The target was the UPF0125 protein EHM84_08790 from Gammaproteobacteria.

Target sequence: MERPDASRSFVRVVYALPDRQEIVDVAAEPDMSVATAVERSGLVKRFPEIATRPLACAIFGQPAALARKVRPGDRVEILRPLSIDPKEQRRQAAARSRARPKAQ

Starting antibody Fv, numbered sequentially along each chain: VH: EVQLVQSGAEVKKPGESLKISCKGSGYNFAKGGIGWVRQMPGKGLEWMGLILIEYNEIEYSPSFQGQVTISADKSITTAYLQWSSLKASDTAMYYCARAYLQIHGALDSWGQGTLVTVSS VL: DIVMTQTPLSSPVTLGQPASISCRSSQSLLFLFNLHYLSWLQQRPGQPPRLLIYEASKRASGVPDRFSGSGAGTDFTLKISRVEAEDVGVYYCMQYVDTPRTFGGGTKVEIK

Here is the predicted structure of the unmutated complex.
Amino acid sequence: MERPDASRSFVRVVYALPDRQEIVDVAAEPDMSVATAVERSGLVKRFPEIATRPLACAIFGQPAALARKVRPGDRVEILRPLSIDPKEQRRQAAARSRARPKAQ
Amino acid sequence: EVQLVQSGAEVKKPGESLKISCKGSGYNFAKGGIGWVRQMPGKGLEWMGLILIEYNEIEYSPSFQGQVTISADKSITTAYLQWSSLKASDTAMYYCARAYLQIHGALDSWGQGTLVTVSS
Amino acid sequence: DIVMTQTPLSSPVTLGQPASISCRSSQSLLFLFNLHYLSWLQQRPGQPPRLLIYEASKRASGVPDRFSGSGAGTDFTLKISRVEAEDVGVYYCMQYVDTPRTFGGGTKVEIK
């Protein structure tokens, strides 16, 4: 089975665990959202905690709303919530709020 | 048969510390989550936070961030809710509940509650 | 925070008659897998809460089929087809799509 060029045909979905990264390539489709890419990766079935806590994603290190449309070649990272002090958690919650797409 | 058994009722004075417990049995405790819920007398339910046991990952509701500490000990299948300095306004019933990961964190099993009374 | 609004606050019902409880959220509860992350809890007098419905419409294990959940987006309903004496208590909706998790204010079901 030949895998097409990732920049044309696939979205890469990444989940970082404490000691490794899990990486899955998902076939790109028209109007595919970040959420749909996560769903089709199969990572939620393998790591059920993903759907149990606030889901925060990034594309190439930049926060990405779940409704945002992905493009072939995008690298979608499923972010881990941090076990952090309260000050850092408030900063991150504020950052997630700013990254949510505005209704247009 | 999933069971969550909480520690007994507490009567405390303002300024005292307190740690209440929630012991889980009948399931793989390490692979689950435990949420904490407050119910003030005659009031509804309030979310306090969640611990995902396997990774020791803790999520606090903003209203409770810095007010309580959520923790767990896998070796005795027990989760904890802890105050360093109680206030009279902490008088409430406190529930633990299992966040069942296979149904995306719905609270499918509940402890019996721990009544905490804080008065002078 | 997602605000959950329940109506009515109190629902006196004749034994054997239906009851219907509404829950409205301030944001859509649609999330992964095209599911609505909404649950219904029952709290009988003096007892802890008990899960009745999850994913808006799925009955939890051991819950009688007279309880049904429906709805989508921001509007959800719990129905009890024939109220029995053991159904007396307070019913809460709860969203588990975002942090903090939030509950509705509760609806008291009582026999008149």

All structures and effects on binding were computed by a predictive model, and none was measured.

## Variant 1: heavy Glu57Asp

Heavy Glu57, in CDR-H2, formed salt bridges with target Arg53 and Arg80 and was shortened to aspartate. Compared with the parent, here the starting design, the variant showed a loss of predicted affinity and was set aside. It could not be placed confidently on the target. Aspartate kept the charge but, being one methylene shorter, probably reached the arginines less well.

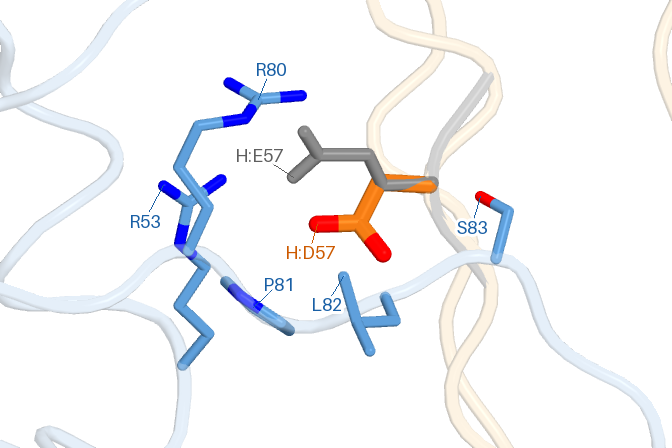
Heavy Glu57Asp laid onto the parent's pose, with the old side chain in gray, the new one in orange, and target residues including Arg53 and Arg80 in blue. In every panel, a dashed line is a polar contact in that particular model; the text follows the consensus of the predictions, so the two can differ.

## Variant 2: heavy Ile103Arg and light Phe31Tyr

Heavy Ile103Arg changed a CDR-H3 residue without stable target contacts, while light Phe31Tyr changed a CDR-L1 ring that lay against target Leu55 and Leu66. The variant was predicted to engage the target more tightly and became the parent.

Heavy Arg103 also made no lasting contact, whereas light Tyr31 hydrogen-bonded to the backbone of target Leu55. The pose shifted: heavy Tyr55 exchanged packing against target Glu49 for Leu17, and heavy Glu59 and light Thr99 eased off target Pro54. The new hydrogen bond plausibly helped, although neither mutation was tested alone.

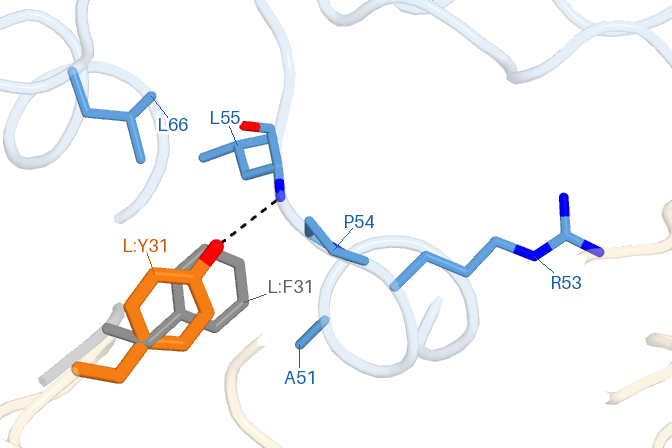
Light Phe31Tyr with target Ala51, Pro54, Leu55 and Leu66.

## Variant 3: heavy Tyr55Ser

Heavy Tyr55Ser removed the ring from a CDR-H2 residue that rested on target Leu17 and Pro18 and made a backbone hydrogen bond to Ser83. The model suggested that affinity was lower than before, and tyrosine was retained. In a shifted pose, serine only grazed target Arg80, and it was probably too small to replace the ring's nonpolar surface.

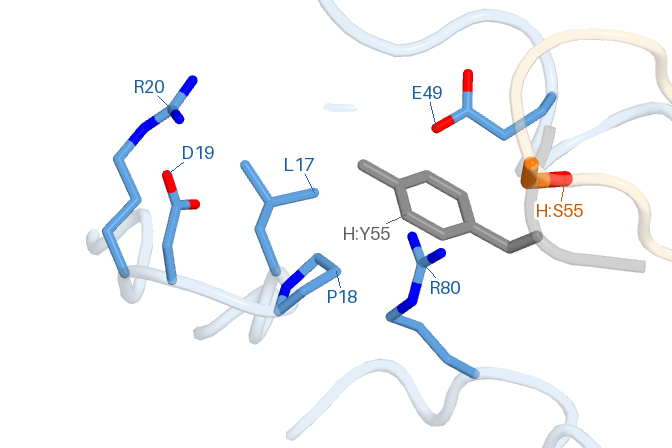
Heavy Tyr55Ser with target Leu17, Pro18, Glu49 and Arg80.

## Variant 4: heavy Gly105Leu

Heavy Gly105, a CDR-H3 residue in marginal contact with target Thr52, was replaced by leucine. The prediction was severely impaired binding, so the parent stood. No reliable pose emerged. There may have been no room for a side chain, or the loop may have needed glycine's backbone freedom.

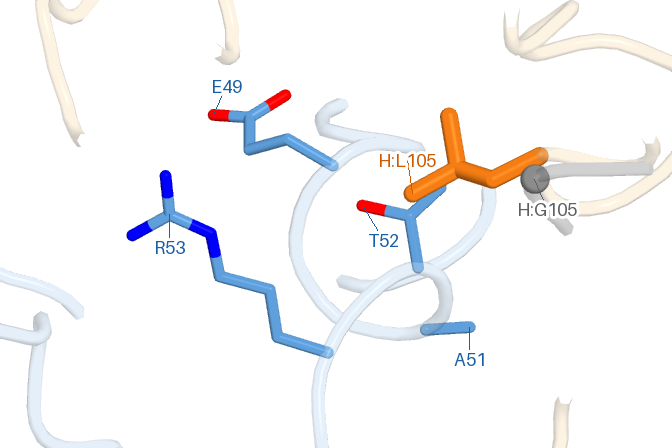
Heavy Gly105Leu laid onto the parent's pose, with target Ala51, Thr52 and Arg53.

## Variant 5: light Tyr37Phe

Light Tyr37Phe removed the hydroxyl from a CDR-L1 residue that only brushed target Ala51. Relative to the parent, the variant showed essentially no change in predicted affinity and was not adopted. The pose moved, but phenylalanine kept the same faint contact, suggesting that the hydroxyl had contributed little.

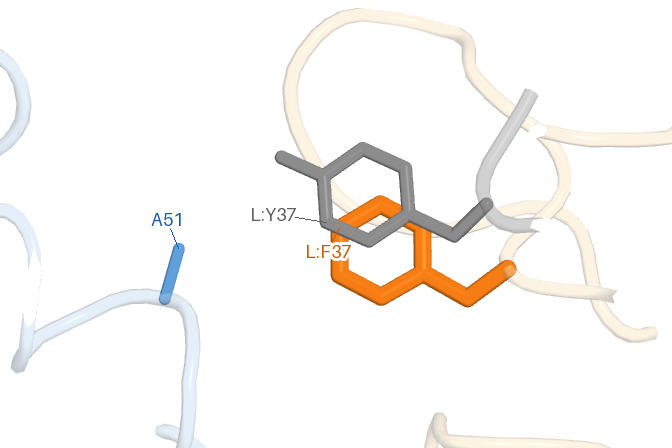
Light Tyr37Phe with target Ala51.

## Variant 6: heavy Gly105Ile and light Tyr37Arg

Heavy Gly105Ile and light Tyr37Arg altered residues that skimmed target Thr52 and Ala51, respectively. The binder bearing both was predicted to engage the target far less tightly than the parent and was discarded. Its position on the target was uncertain. Given the result with leucine, bulk at heavy position 105 could have sufficed to cause the loss, leaving the arginine's own effect unknown.

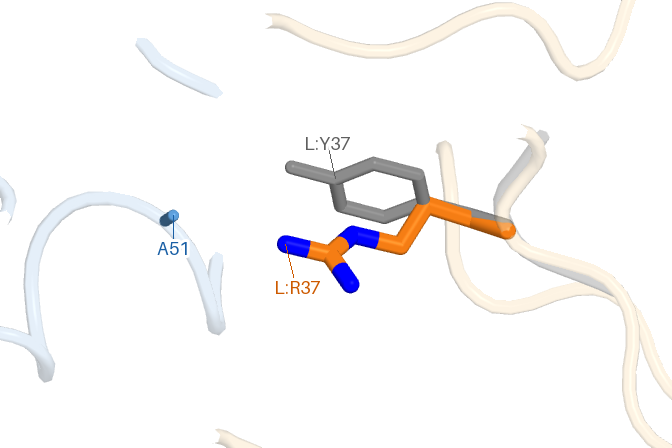
Light Tyr37Arg laid onto the parent's pose, with target Ala51.

## Variant 7: heavy Leu50Glu and His104Met

Heavy Leu50Glu placed a charge at a CDR-H2 site that grazed target Thr52, and heavy His104Met replaced a CDR-H3 ring packed against target Ala51. The model suggested that the pair left affinity much lower, and neither was kept. It produced no dependable pose. Burying a carboxylate or losing the histidine's fit could each have been costly, but their effects could not be separated.

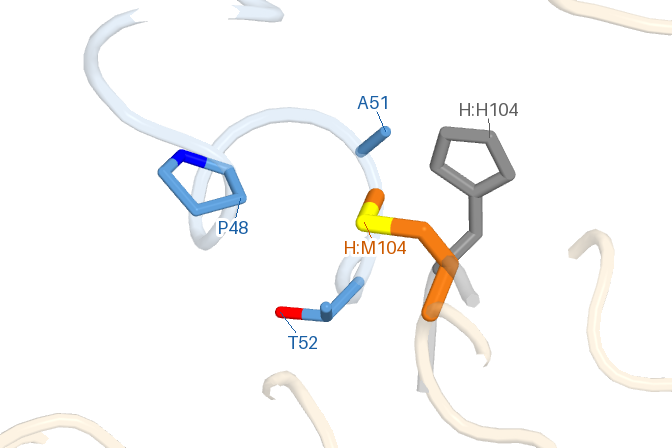
Heavy His104Met laid onto the parent's pose, with target Pro48, Ala51 and Thr52.

## Variant 8: light Thr99Gly

Light Thr99, in CDR-L3, had only a glancing contact with target Pro54 and was reduced to glycine. Modelling indicated greatly impaired binding, and threonine stayed. The complex was no longer confidently defined. So faint a contact did not explain the loss, though glycine may have loosened the loop.

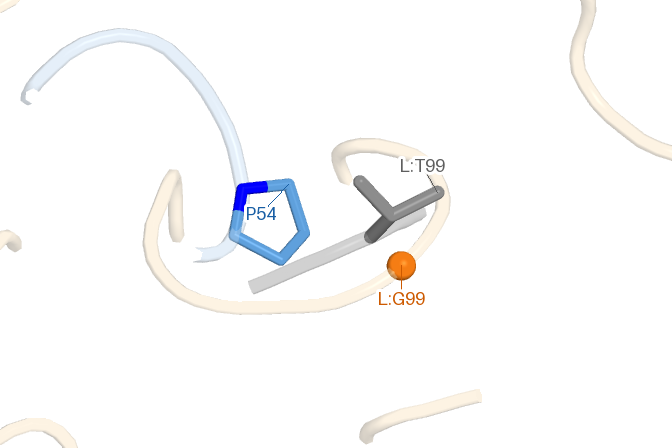
Light Thr99Gly with target Pro54.

## Variant 9: heavy Leu101Trp

Heavy Leu101Trp enlarged a CDR-H3 residue that nestled against Pro48, Glu49 and Thr52 on a target helix. Against the parent, the variant showed a large loss of computed affinity and was rejected. No credible pose was found, perhaps because the rigid indole could not fit the space that leucine had filled.

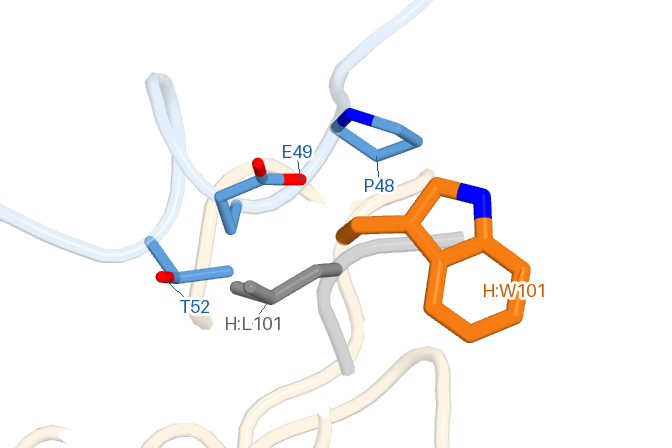
Heavy Leu101Trp with target Pro48, Glu49 and Thr52.

## Variant 10: heavy Glu57Met

Heavy Glu57Met substituted a neutral side chain for the acid paired with target Arg53 and Arg80. This binder was predicted to hold the target far less tightly than the parent, so glutamate remained. The model could not settle on a pose. Together with the aspartate variant, this implied that the site needed both negative charge and reach.

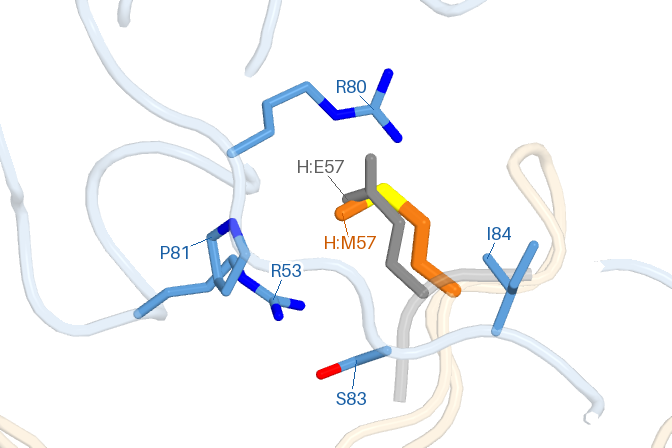
Heavy Glu57Met with target Arg53, Arg80, Pro81 and Ser83.

## Variant 11: heavy Asn56His

Heavy Asn56, whose backbone in CDR-H2 hydrogen-bonded to target Ser83, was changed to histidine. The model suggested that affinity stayed about where it was, and the parent was retained. Histidine made no persistent target contact, so that hydrogen bond appeared dispensable.

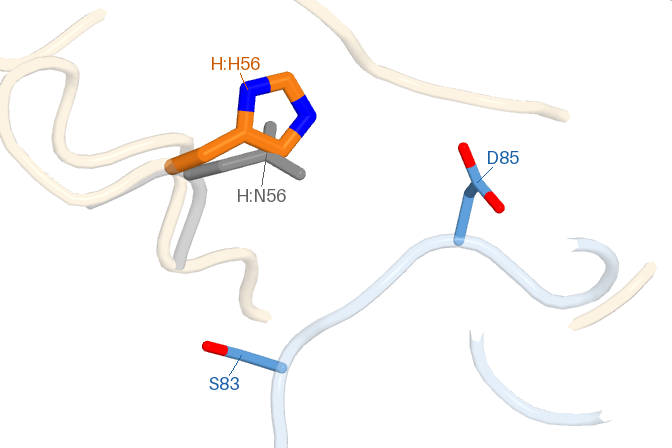
Heavy Asn56His with target Ser83 and Asp85.

## Variant 12: heavy Asn56Arg and light Arg101Val

Heavy Asn56Arg changed the same partner of target Ser83, while light Arg101Val removed a CDR-L3 side chain that hydrogen-bonded to the backbone of target Thr52. The computed result was sharply impaired binding, and both mutations were dropped. No trustworthy pose remained. Since heavy position 56 had tolerated histidine, loss of the light-chain arginine seemed the likelier cause, although this variant could not establish it.

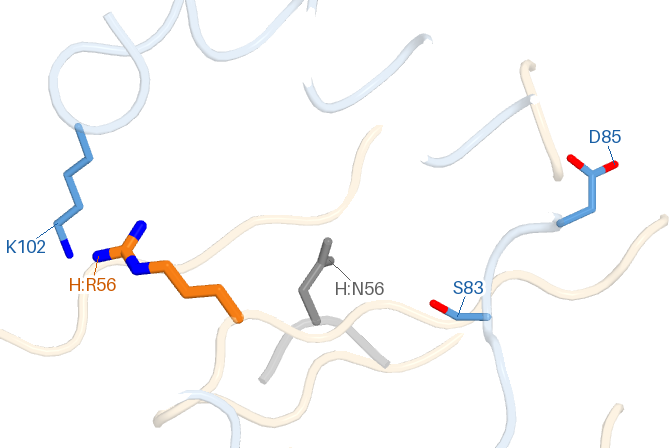
Heavy Asn56Arg with target Ser83, Asp85 and Lys102.

## Variant 13: heavy Tyr55Phe

Heavy Tyr55Phe took the hydroxyl off the ring that lay against target Leu17 and Pro18. In comparison with the parent, the variant showed a gain in predicted affinity and replaced it. Phenylalanine kept that packing and added target Glu49 and Arg80, although the backbone hydrogen bond to Ser83 disappeared. Read alongside the serine variant, this suggested that the ring was the useful part and sat more easily without a polar tip.

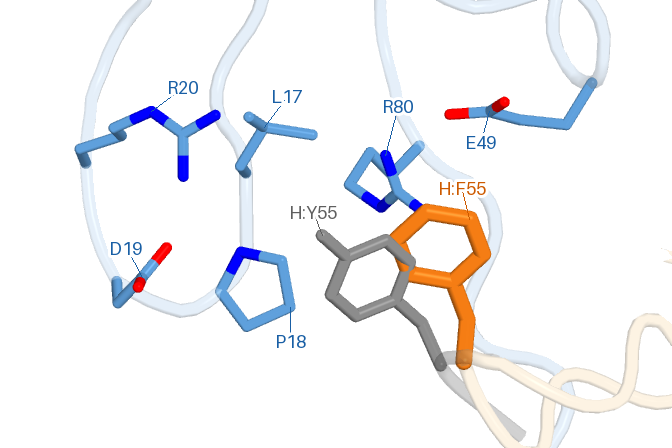
Heavy Tyr55Phe with target Leu17, Pro18, Glu49 and Arg80.

## Variant 14: light Tyr37Lys

Light Tyr37Lys exchanged the ring that brushed target Ala51 for a flexible, positively charged side chain. The binder was predicted to engage the target more tightly and became the new parent.

Light Lys37 hydrogen-bonded to the backbone of target Ala51, and the pose shifted. Heavy Leu52, heavy Glu57 and light Tyr31 gained packing against target Thr52, Arg53 and Ala51, respectively, while heavy Phe55 left target Leu17, Pro18 and Arg80. The amine probably reached a carbonyl that neither aromatic residue had engaged, seating this target segment more closely.

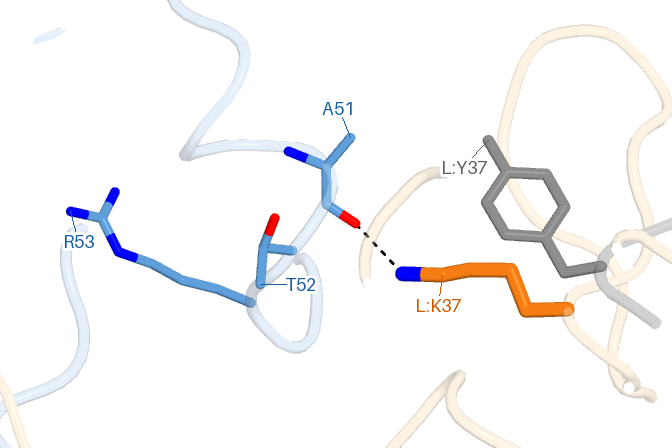
Light Tyr37Lys with target Ala51, Thr52 and Arg53.

## Variant 15: light Leu32Arg

Light Leu32, in CDR-L1, packed against target Ala35, Glu39 and Leu55 and was mutated to arginine. The model suggested that affinity was far lower than before, so leucine was kept. The variant had no well-defined pose. Despite the nearby glutamate, this patch apparently required compact nonpolar packing that a long, charged side chain could not provide.

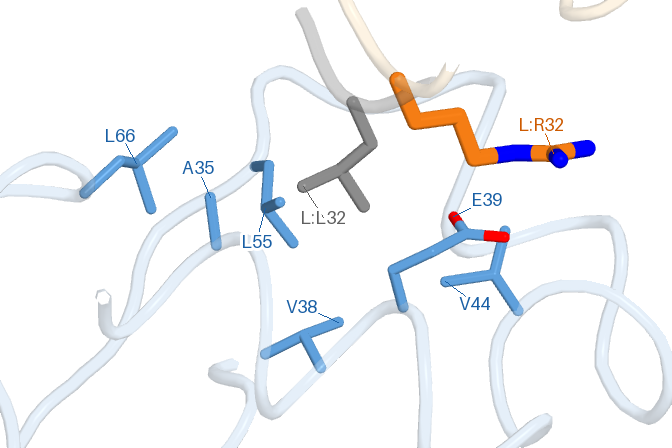
Light Leu32Arg with target Ala35, Val38, Glu39 and Leu55.

## Variant 16: light Arg101Trp

Light Arg101Trp replaced the hydrogen-bond donor to the backbone of target Thr52 with an indole. The prediction was impaired binding, and the parent was unchanged. Tryptophan scarcely met Thr52, and although heavy Leu101 gained packing there, heavy Glu57 lost its packing against target Arg53. Aromatic bulk seemed a poor substitute for the hydrogen bond, consistent with the earlier variant containing valine here.

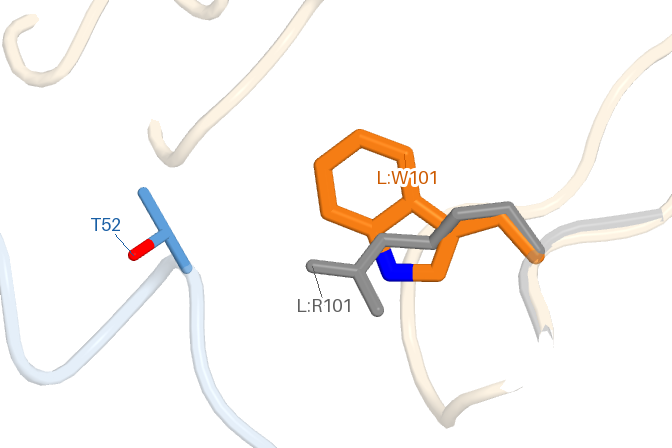
Light Arg101Trp with target Thr52, the parent laid onto the variant's pose.

## The resulting design

Variant 14 was the best design overall, carrying heavy Tyr55Phe and Ile103Arg with light Phe31Tyr and Tyr37Lys. Its predicted binding was far better than that of the starting design, and its interface was modelled with moderate confidence.

Final sequence: VH: EVQLVQSGAEVKKPGESLKISCKGSGYNFAKGGIGWVRQMPGKGLEWMGLILIEFNEIEYSPSFQGQVTISADKSITTAYLQWSSLKASDTAMYYCARAYLQRHGALDSWGQGTLVTVSS VL: DIVMTQTPLSSPVTLGQPASISCRSSQSLLYLFNLHKLSWLQQRPGQPPRLLIYEASKRASGVPDRFSGSGAGTDFTLKISRVEAEDVGVYYCMQYVDTPRTFGGGTKVEIK

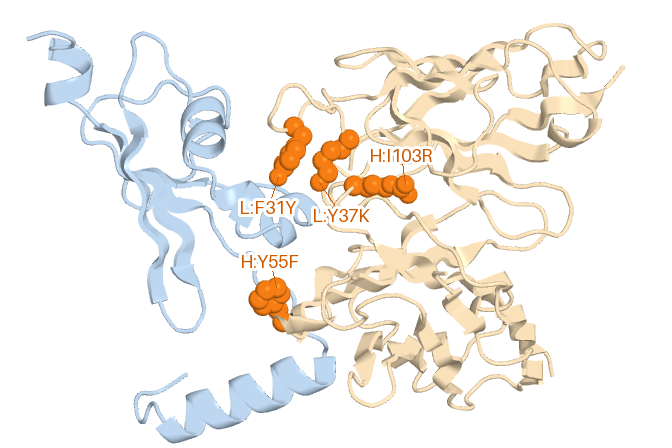
The final complex, with the target in pale blue, the binder in pale orange and the side chains that differ from the start as orange spheres.

The predictions favored a binder that gripped the target from Pro48 to Leu55 with long polar side chains. Glutamate at heavy position 57 paired with target Arg53 and Arg80, while light Lys37 and Arg101 donated hydrogen bonds to the backbone of target Ala51 and Thr52, respectively.

Close packing surrounded these polar contacts. The model preferred leucine at heavy position 101 against target Pro48 and Glu49, phenylalanine at heavy position 55 against Glu49, and leucine at light position 32 against Ala35, Glu39 and Leu55. Heavy Leu52 and His104 and light Tyr31 and Phe33 added further packing, and the backbone of heavy Ile58 hydrogen-bonded to target Ser83, but their individual contributions were not isolated.

The predictions disfavored shortening or neutralizing heavy Glu57, removing the ring at heavy position 55, adding bulk at heavy Leu101 or Gly105, putting arginine in place of light Leu32, and replacing light Arg101. They also argued against glycine at light position 99, where, as at heavy Gly105, a residue mattered despite hardly meeting the target.